# Editing a minibinder against NusG, mutant by mutant

The target is the putative transcription antitermination protein NusG from Sphingomonadaceae, and the binder is a minibinder of 68 residues.

Target sequence: MAASRGQNALQWYVAETLPRQEHVAIQNLKRQQFKSFCPRFRKVKRHGRRVETVLAPLFPGYVFVSFDRDRHPWRSIYGTRGVKRLAGIDSARPWPVPEAAMQQILSRCEDGVVTKMADSFEPGQQVRLINGPFAQKIASVESLDDKGRVLILLEIMGHKRVLKVNEGSIMSCSAK

Starting binder sequence: SLTEAQRAYIIAMMRLMAKLPPGKAELISIREVPNADIPGGRVFLVRYMVRGKQYALEIPKSEVDRIR

Folding the sequences together gives this model.
Amino acid sequence: MAASRGQNALQWYVAETLPRQEHVAIQNLKRQQFKSFCPRFRKVKRHGRRVETVLAPLFPGYVFVSFDRDRHPWRSIYGTRGVKRLAGIDSARPWPVPEAAMQQILSRCEDGVVTKMADSFEPGQQVRLINGPFAQKIASVESLDDKGRVLILLEIMGHKRVLKVNEGSIMSCSAK
Amino acid sequence: SLTEAQRAYIIAMMRLMAKLPPGKAELISIREVPNADIPGGRVFLVRYMVRGKQYALEIPKSEVDRIR
Repeated sequence: MAASRGQNALQWYVAETLPRQEHVAIQNLKRQQFKSFCPRFRKVKRHGRRVETVLAPLFPGYVFVSFDRDRHPWRSIYGTRGVKRLAGIDSARPWPVPEAAMQQILSRCEDGVVTKMADSFEPGQQVRLINGPFAQKIASVESLDDKGRVLILLEIMGHKRVLKVNEGSIMSCSAK
Repeated sequence: SLTEAQRAYIIAMMRLMAKLPPGKAELISIREVPNADIPGGRVFLVRYMVRGKQYALEIPKSEVDRIR
């Protein structure tokens, strides 16, 4: 195993910000040497007859901050300008973001801006499996998971089963 | 069985993910199931609804067990 134990000790946490102060929080967290991240997306704004594309926070009122709970002075985050609190049980026990969920968020972004949609499939949508032991079977989309995979509901011999598949293993049914 | 603190953690993470897409999350179920990616591993499968669409979040049981 080549992974460093120090690298495995870093986790992502969520800092709640004051309203519309995500940029303030990020600036001040970075000045304190905390790796921090505020994902944004391109939003079309209409003001009268003008149409503009602006960058808006994907998670309004939240920024992500990475630290080692045992080695970094993370308690200073509570006094950081723009930061309201860390999400957690209390101020001593912040909750780490599950690694898979954080990777899902990061994988959708390039340079902090969302470039990939969360889902190409909608719940209730019928899909056809392309490969695997259930190839050619029709299933319905149940949900999308935190890793960008699709949970499908497949009925086999009268029994419903939930399967998790990659998007490349399914295709939309073209019939309408 | 989930403790009160563990359940609160799961719900908080569900609500975080419900910001993508934006909306209020309504919990459907929390079930402990085998991890599809790691043989022998277990996850809590959290199903929830946002604006009429269903979503899922998987949290490794080992991560939930650490919540006291």

Every structure and every binding effect described here was computed, not measured, so even the plausible ones remain predictions.

## 1. Y9F and L20I

The first mutant carried two changes in the binder's helix 1, Y9F and L20I, and its predicted affinity fell sharply against the starting design. In the starting design, Y9 lay against W95 and P96 in a target loop, and its side chain hydrogen-bonded to the backbone of P96. L20, further along the helix, sat on L58 and F59. The mutant had no reliably modelled pose, so its new contacts are unknown. Phenylalanine has no hydroxyl and cannot make that hydrogen bond, which may have contributed, but the two changes were never separated.

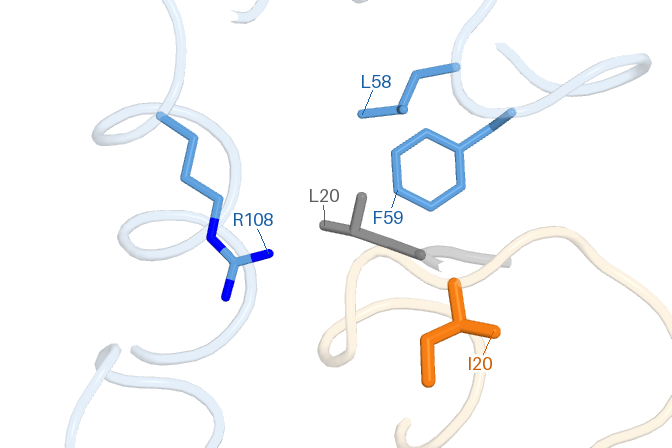
L20I, with the old side chain in gray, the new one in orange and the target's L58, F59 and R108 in blue. Only one of the repeated predictions is pictured each time, with dashes for its possible hydrogen bonds; the discussion ignores those that don't recur across predictions.

## 2. E63W

The next mutant, E63W, placed a large aromatic ring in helix 2, and it underperformed the starting design in silico. E63 had only grazed the target's P98 and E99. W63 made far more contact, covering Q11, P96, V97 and P98, and I67 of the binder gained I89. In exchange, L20 lost its packing on F59. More contact at position 63 did not bring better predicted binding; perhaps the bulky ring was accommodated at the expense of helix 1.

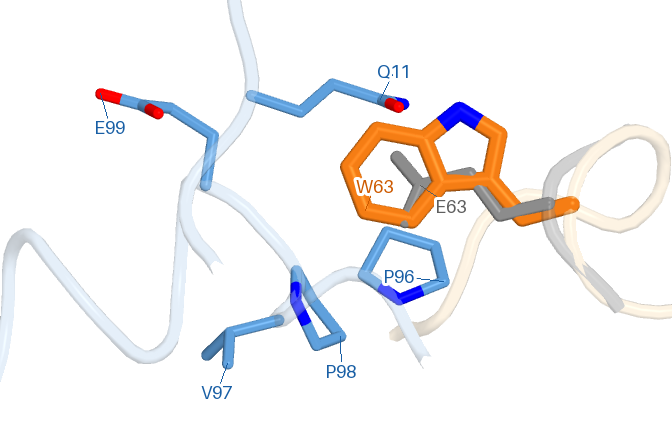
E63W, with the old binder laid onto the new pose, beside the target's Q11, P96, V97, P98 and E99.

## 3. A12L

A12L enlarged a small side chain in the middle of helix 1. Predicted binding was reduced relative to the starting design, which stayed the best so far. A12 rested on the target's W95, the same tryptophan that A8, Y9 and M13 touched. No trustworthy pose came out for L12, so its contacts can't be described. A likely reading is that the helix runs close to W95 here and leaves little room for a larger side chain.

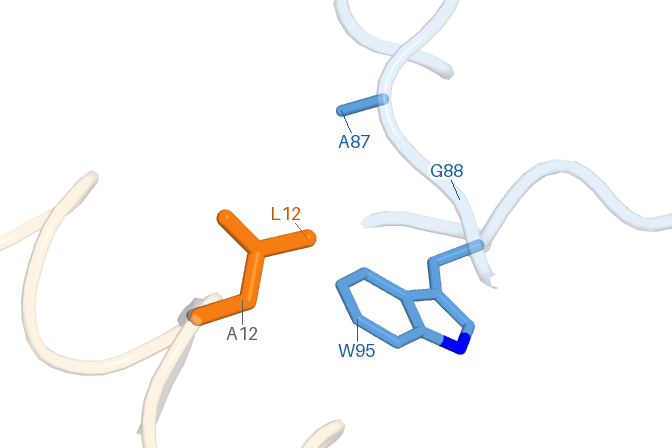
A12L, laid onto the earlier design's pose, near the target's A87, G88 and W95.

## 4. R31N and I59V

Two strand changes came together in this mutant: R31N in strand 1 and I59V in strand 3. It outperformed the starting design in silico and became the best design so far. Neither changed residue explains this. Position 31 had no lasting target contact before or after, and V59 kept the packing on P98 that I59 had made. Elsewhere, the side chain of E63 gained a hydrogen bond to the target's Q11, while R66 came near the target's R69, a pairing of like charges. The contacts don't show which change mattered.

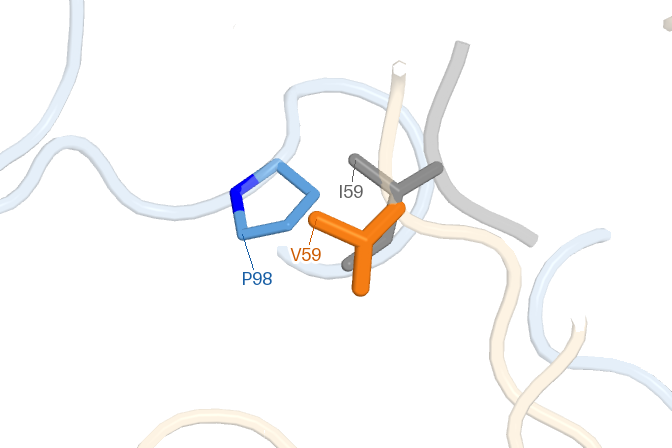
I59V in strand 3, next to the target's P98.

## 5. L20N

L20N swapped a greasy side chain near the end of helix 1 for a polar one, and predicted affinity fell below that of the best design so far. L20 had packed on L58, I105 and R108 of the target; N20 held no lasting contact with any of them. The binder also shifted in its modelled pose. L16 gained V14, V33 gained Q136, and the backbone of P34 gained a hydrogen bond to R128, yet the overall prediction was still poorer. Asparagine is smaller and polar, so it probably could not replace leucine's contact with L58 and I105.

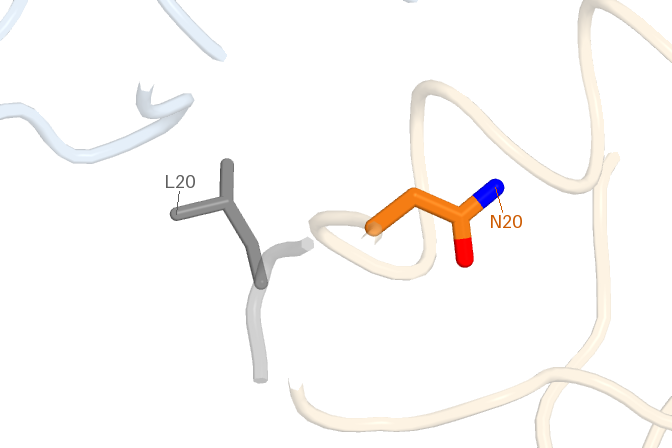
L20N, with the old binder laid onto the new pose; no target residue lies close enough to be drawn.

## 6. A56G

A56G trimmed a strand 3 residue down to a bare hydrogen. This mutant's predicted binding improved, and G56 was carried forward. A56 had made no lasting contact, and G56 only brushed Q104, I130 and M171. The larger differences came as the pose moved: V33 now packed on R128 and Q136, and the backbone of P34 hydrogen-bonded to R128, while A8 lost W95. One inference is that removing the methyl group let this part of the binder settle closer to the target.

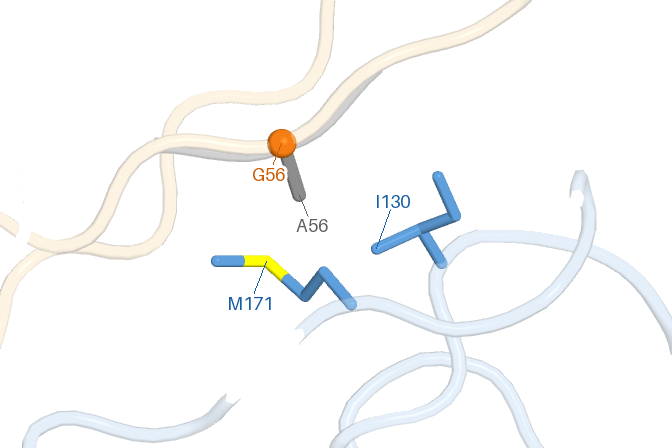
A56G, with the old binder laid onto the new pose, near the target's I130 and M171.

## 7. G56W

At the same position, G56W went from the smallest side chain to the largest. Predicted affinity dropped steeply from the best design so far. W56 kept no lasting target contact, despite its size. The pose shifted again, and the gains seen with glycine disappeared: V33 lost R128 and Q136, and the backbone of P34 lost its hydrogen bond to R128. Sheer bulk is the likely problem, with the ring forcing the neighboring strand away from the target.

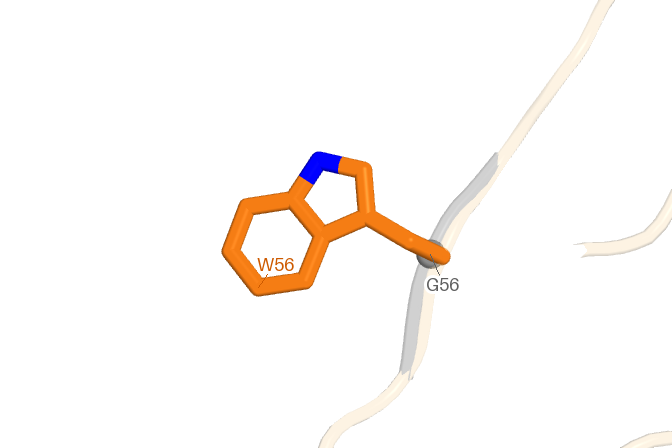
G56W, with the old binder laid onto the new pose; no target residue lies close enough to be drawn.

## 8. D37M

D37M replaced an acidic loop residue with a long, hydrophobic one. Predicted binding was essentially unchanged, so D37 stayed in the best design so far. The contacts did change: D37 had only skimmed Q126, S174, A175 and K176, whereas M37 packed on Q126, C173, S174 and A175. The side chain of N35 also gained a hydrogen bond to the backbone of K176, and I38 reached A175. Methionine's length and flexibility suit such a surface, but the extra contact earned no predicted advantage in this background.

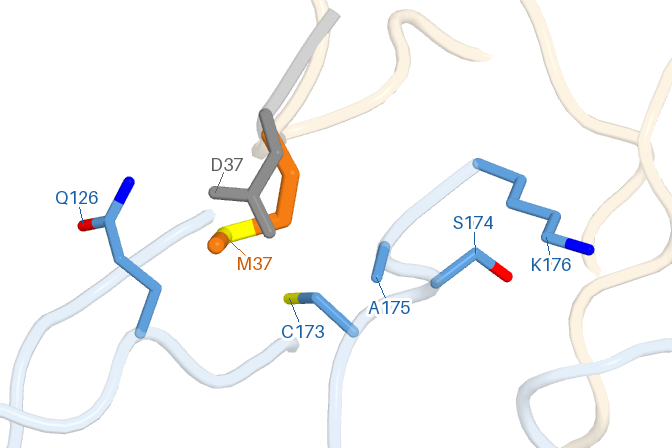
D37M in its loop, with the target's Q126, C173, S174, A175 and K176.

## 9. V59S and P60N

This mutant paired two neighboring changes in strand 3, V59S and P60N, and fared far worse than the best design so far in the predictions. V59 had been packing on P98 of the target, and P60 had just touched the same proline. The model gave no dependable placement for S59 or N60. Serine is smaller and more polar than valine, so weaker packing on P98 is a reasonable suspicion, though the pair leaves the share of each change open.

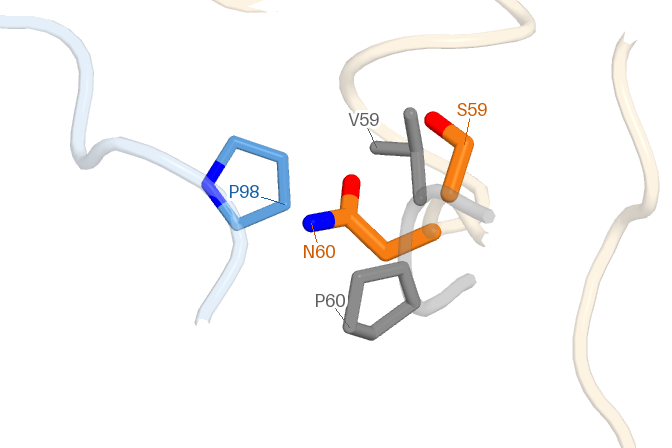
V59S and P60N, laid onto the earlier design's pose, near the target's P98.

## 10. L45I

L45I, in strand 2, exchanged two side chains of the same size and greasiness that differ only in where they branch. Even so, predicted affinity fell by a large margin. L45 had packed on R128 and Q136 in the target's strands; I45 packed on M171 instead. Other contacts went too: V33 and E58 both lost R128, and A36 lost C173. Since size and polarity barely changed, shape is the probable cause, with the branch of isoleucine fitting less well against R128 and Q136.

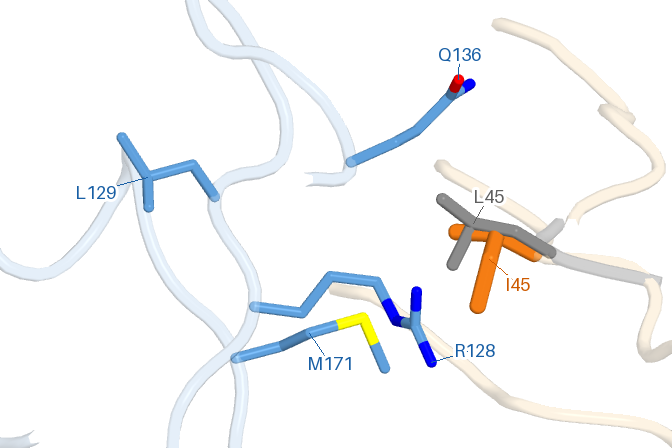
L45I in strand 2, with the target's R128, L129, Q136 and M171.

## 11. P22K and P60S

P22K, in the loop after helix 1, was combined with P60S in strand 3. The mutant outperformed the best design so far in silico and took its place. P22 had touched nothing lastingly, and K22 just reached F41 and L58. S60 gave up the faint contact P60 had with P98. Around them, A8 regained W95, while Y9 and E63 both packed on P98; against that, L20 lost I105, E58 lost R128 and E63 lost its hydrogen bond to Q11. With gains and losses so mixed, neither change can be credited alone.

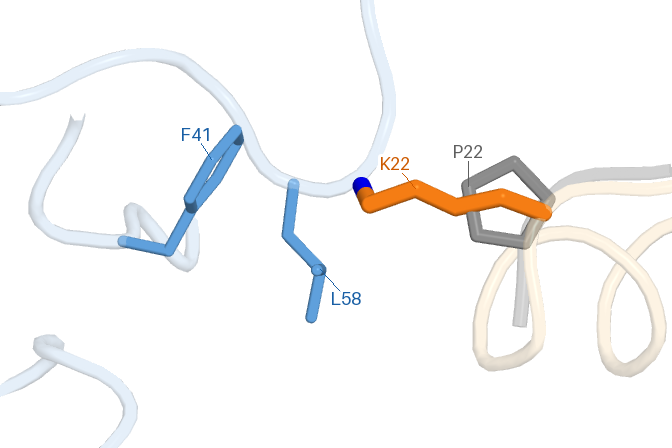
P22K in the loop after helix 1, near the target's F41 and L58.

## 12. A8S

A8S added a single hydroxyl near the start of helix 1. Predicted binding held level with the best design so far, and A8 was kept. Both residues packed on W95, and no other contact changed. Serine is nearly as small as alanine, so it presumably fits the same space beside the tryptophan, with its hydroxyl finding no partner to repay it.

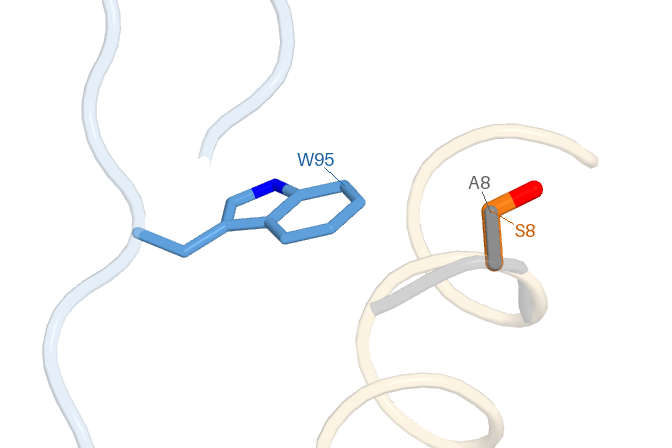
A8S in helix 1, beside the target's W95.

## 13. Y9W

Y9W put a larger aromatic residue where the tyrosine sat, and the prediction was about even with the best design so far, which therefore stayed in place. Y9 had packed on W95 and P98, with its side chain hydrogen-bonded to the backbone of P96. W9 kept all of this and added packing on P96. L57 gained A100 and I67 gained P96, but A8 lost W95. Tryptophan is also aromatic and able to hydrogen-bond, which may be why it was tolerated here.

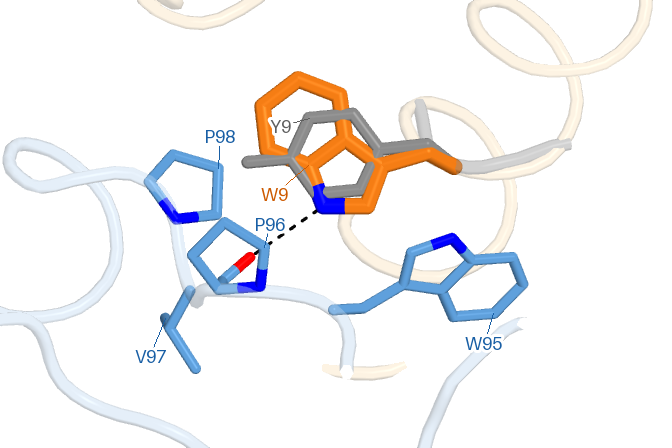
Y9W in helix 1, with the target's W95, P96, V97 and P98.

## 14. G56F and I67L

Here G56F, in strand 3, came with I67L, near the binder's end. Predicted affinity declined from the best design so far. G56 had lightly touched Q104, I130 and M171, whereas F56 packed on L151, a different part of the target. L67 packed on W95, which I67 had only brushed. The pose moved, A8 lost W95, and N31 lost both its hydrogen bond to Q136 and its packing there. The bulk of phenylalanine may have displaced the strand, but I67L was not tested alone.

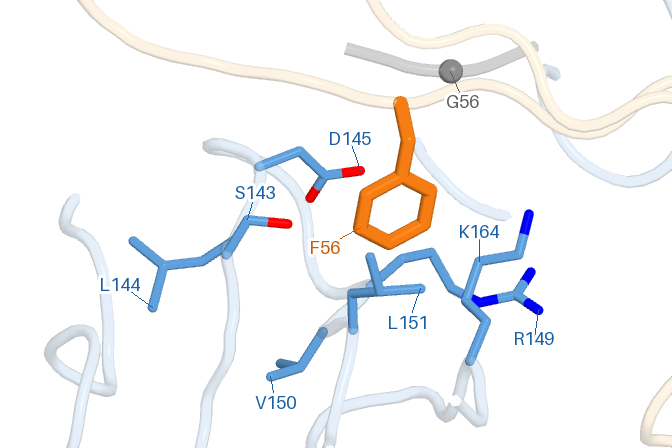
G56F in strand 3, near the target's S143, L144, D145, R149, V150, L151 and K164.

## 15. L45K and E63I

Two side chains changed character in this mutant: L45K turned a hydrophobic residue into a charged one, and E63I did the reverse. It underperformed the best design so far by a wide margin in silico. K45 lost the packing on R128 and Q136. I63 lost the side-chain hydrogen bond to the backbone of E99 and barely met Q11, P96 and P98, although E63's closeness to the like-charged E99 was relieved as well. The pose shifted, costing A8 its W95 contact and N31 its hold on Q136. L20 gained I105 and K53 a salt bridge with D119. A positive charge placed near R128 is a plausible contributor, but the two effects can't be separated.

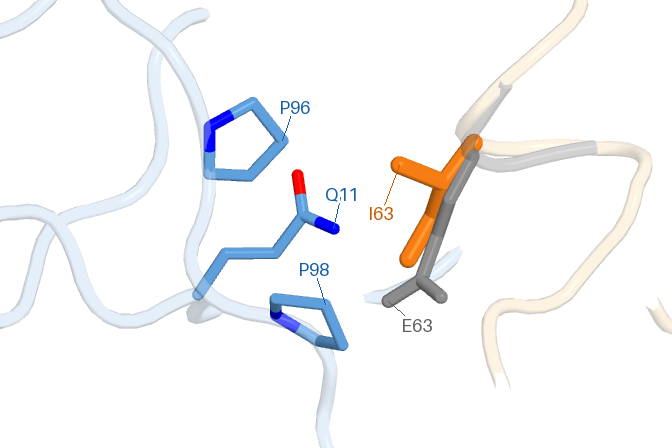
E63I in helix 2, with the old binder laid onto the new pose, near the target's Q11, P96 and P98.

## 16. L16A and M17I

In the middle of helix 1, L16A and M17I changed adjacent residues together, and predicted affinity fell heavily. L16 had packed on V14 and F59 of the target, and M17 on A101, Q104 and I105. The mutant's pose could not be modelled with confidence. Alanine is much smaller than leucine, so lost packing on V14 and F59 is a fair guess, while the effect of M17I remains unknown.

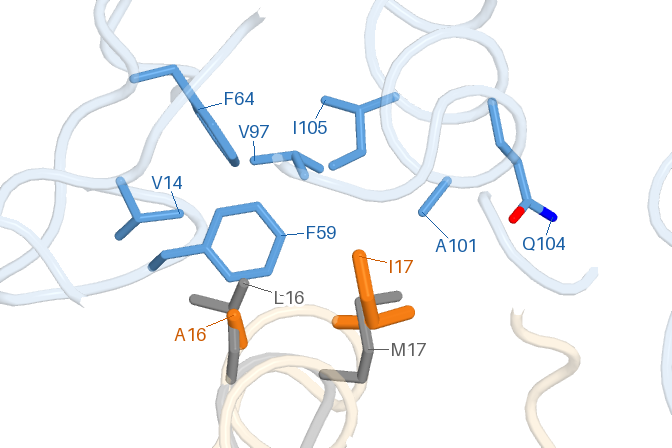
L16A and M17I in helix 1, with the target's V14, F59, F64, V97, A101, Q104 and I105.

## 17. N31Y and G56I

N31Y, in strand 1, was joined by G56I in strand 3, and the pair's predicted binding was reduced. N31 had packed on Q136 and hydrogen-bonded to it; Y31 held no lasting contact. I56 had none either, where G56 had made faint ones. With the pose shifted, the backbone of P34 lost its hydrogen bond to R128 and A36 lost I138 and C173, though E58 gained A100. Added bulk at one or both positions probably disturbed the strands' approach, and this mutant can't say which mattered more.

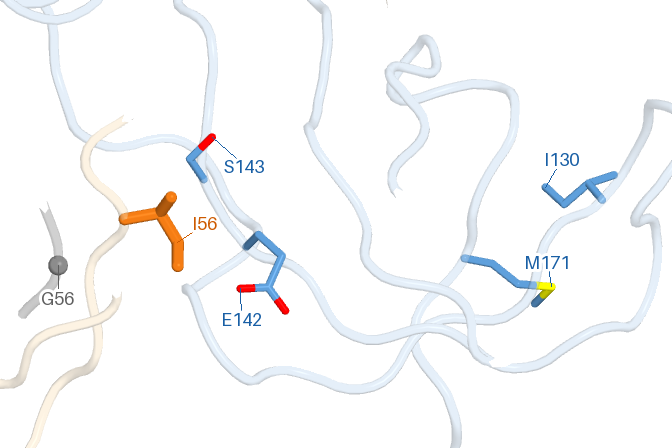
G56I in strand 3, near the target's I130, E142, S143 and M171.

## 18. D37M

D37M was tried again, now in the background holding K22 and S60. This time predicted binding improved, and the mutant became the best design so far. D37 had packed on K176; M37 packed on Q126, C173, S174 and A175, as it had before. The side chain of N35 again gained a hydrogen bond to the backbone of K176, E58 packed on S174, and E63 no longer sat close to the like-charged E99. Broader hydrophobic cover is the likely benefit, but the contacts don't settle why it counted here and not earlier.

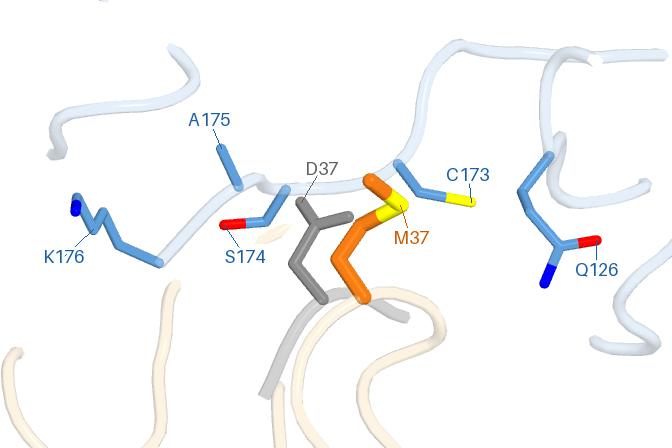
D37M in the later background, with the target's Q126, C173, S174, A175 and K176.

## The final design

That last mutant was the overall best, with a predicted affinity far above that of the starting design. It carried P22K, R31N, D37M, A56G, I59V and P60S.

Final binder sequence: SLTEAQRAYIIAMMRLMAKLPKGKAELISINEVPNAMIPGGRVFLVRYMVRGKQYGLEVSKSEVDRIR

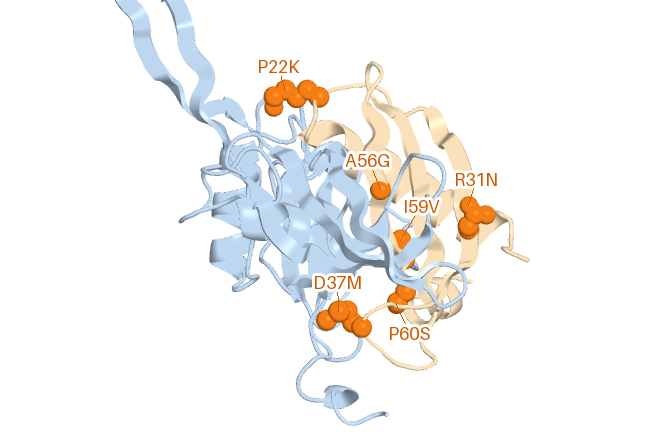
The whole final complex, with the target in pale blue, the binder in pale orange and the side chains that differ from the start as orange spheres.

## What this target wants from a binder

The predictions favor a helix 1 that lies snugly along the target's W95 and P98. Small residues suit positions 8 and 12: serine matched alanine at 8, while leucine at 12 did worse. Position 9 favors an aromatic side chain that can also hydrogen-bond to the backbone of P96, as tyrosine and tryptophan both did. Position 20 favors leucine over asparagine, in keeping with its hydrophobic neighbors L58 and I105. Leucine at 16 and methionine at 17 also look worth keeping, though they were only changed together.

On the strands, position 45 favors leucine against R128 and Q136; even isoleucine was far poorer. Position 56 favors glycine. It improved on alanine, tryptophan did far worse, and phenylalanine and isoleucine did worse in paired mutants. Valine at 59 keeps contact with P98, and asparagine at 31 can hydrogen-bond to Q136, but both arrived together, so their separate worth is uncertain. So is that of lysine at 22 and serine at 60.

In the loop, methionine at 37 covers Q126 and the stretch from C173 to A175, with a predicted benefit that depended on the background. Glutamate at 63 appears preferable to tryptophan.

What the predictions advise against is bulk at positions 12 and 56, polar replacement of leucine 20, and any assumption that more contact means better binding.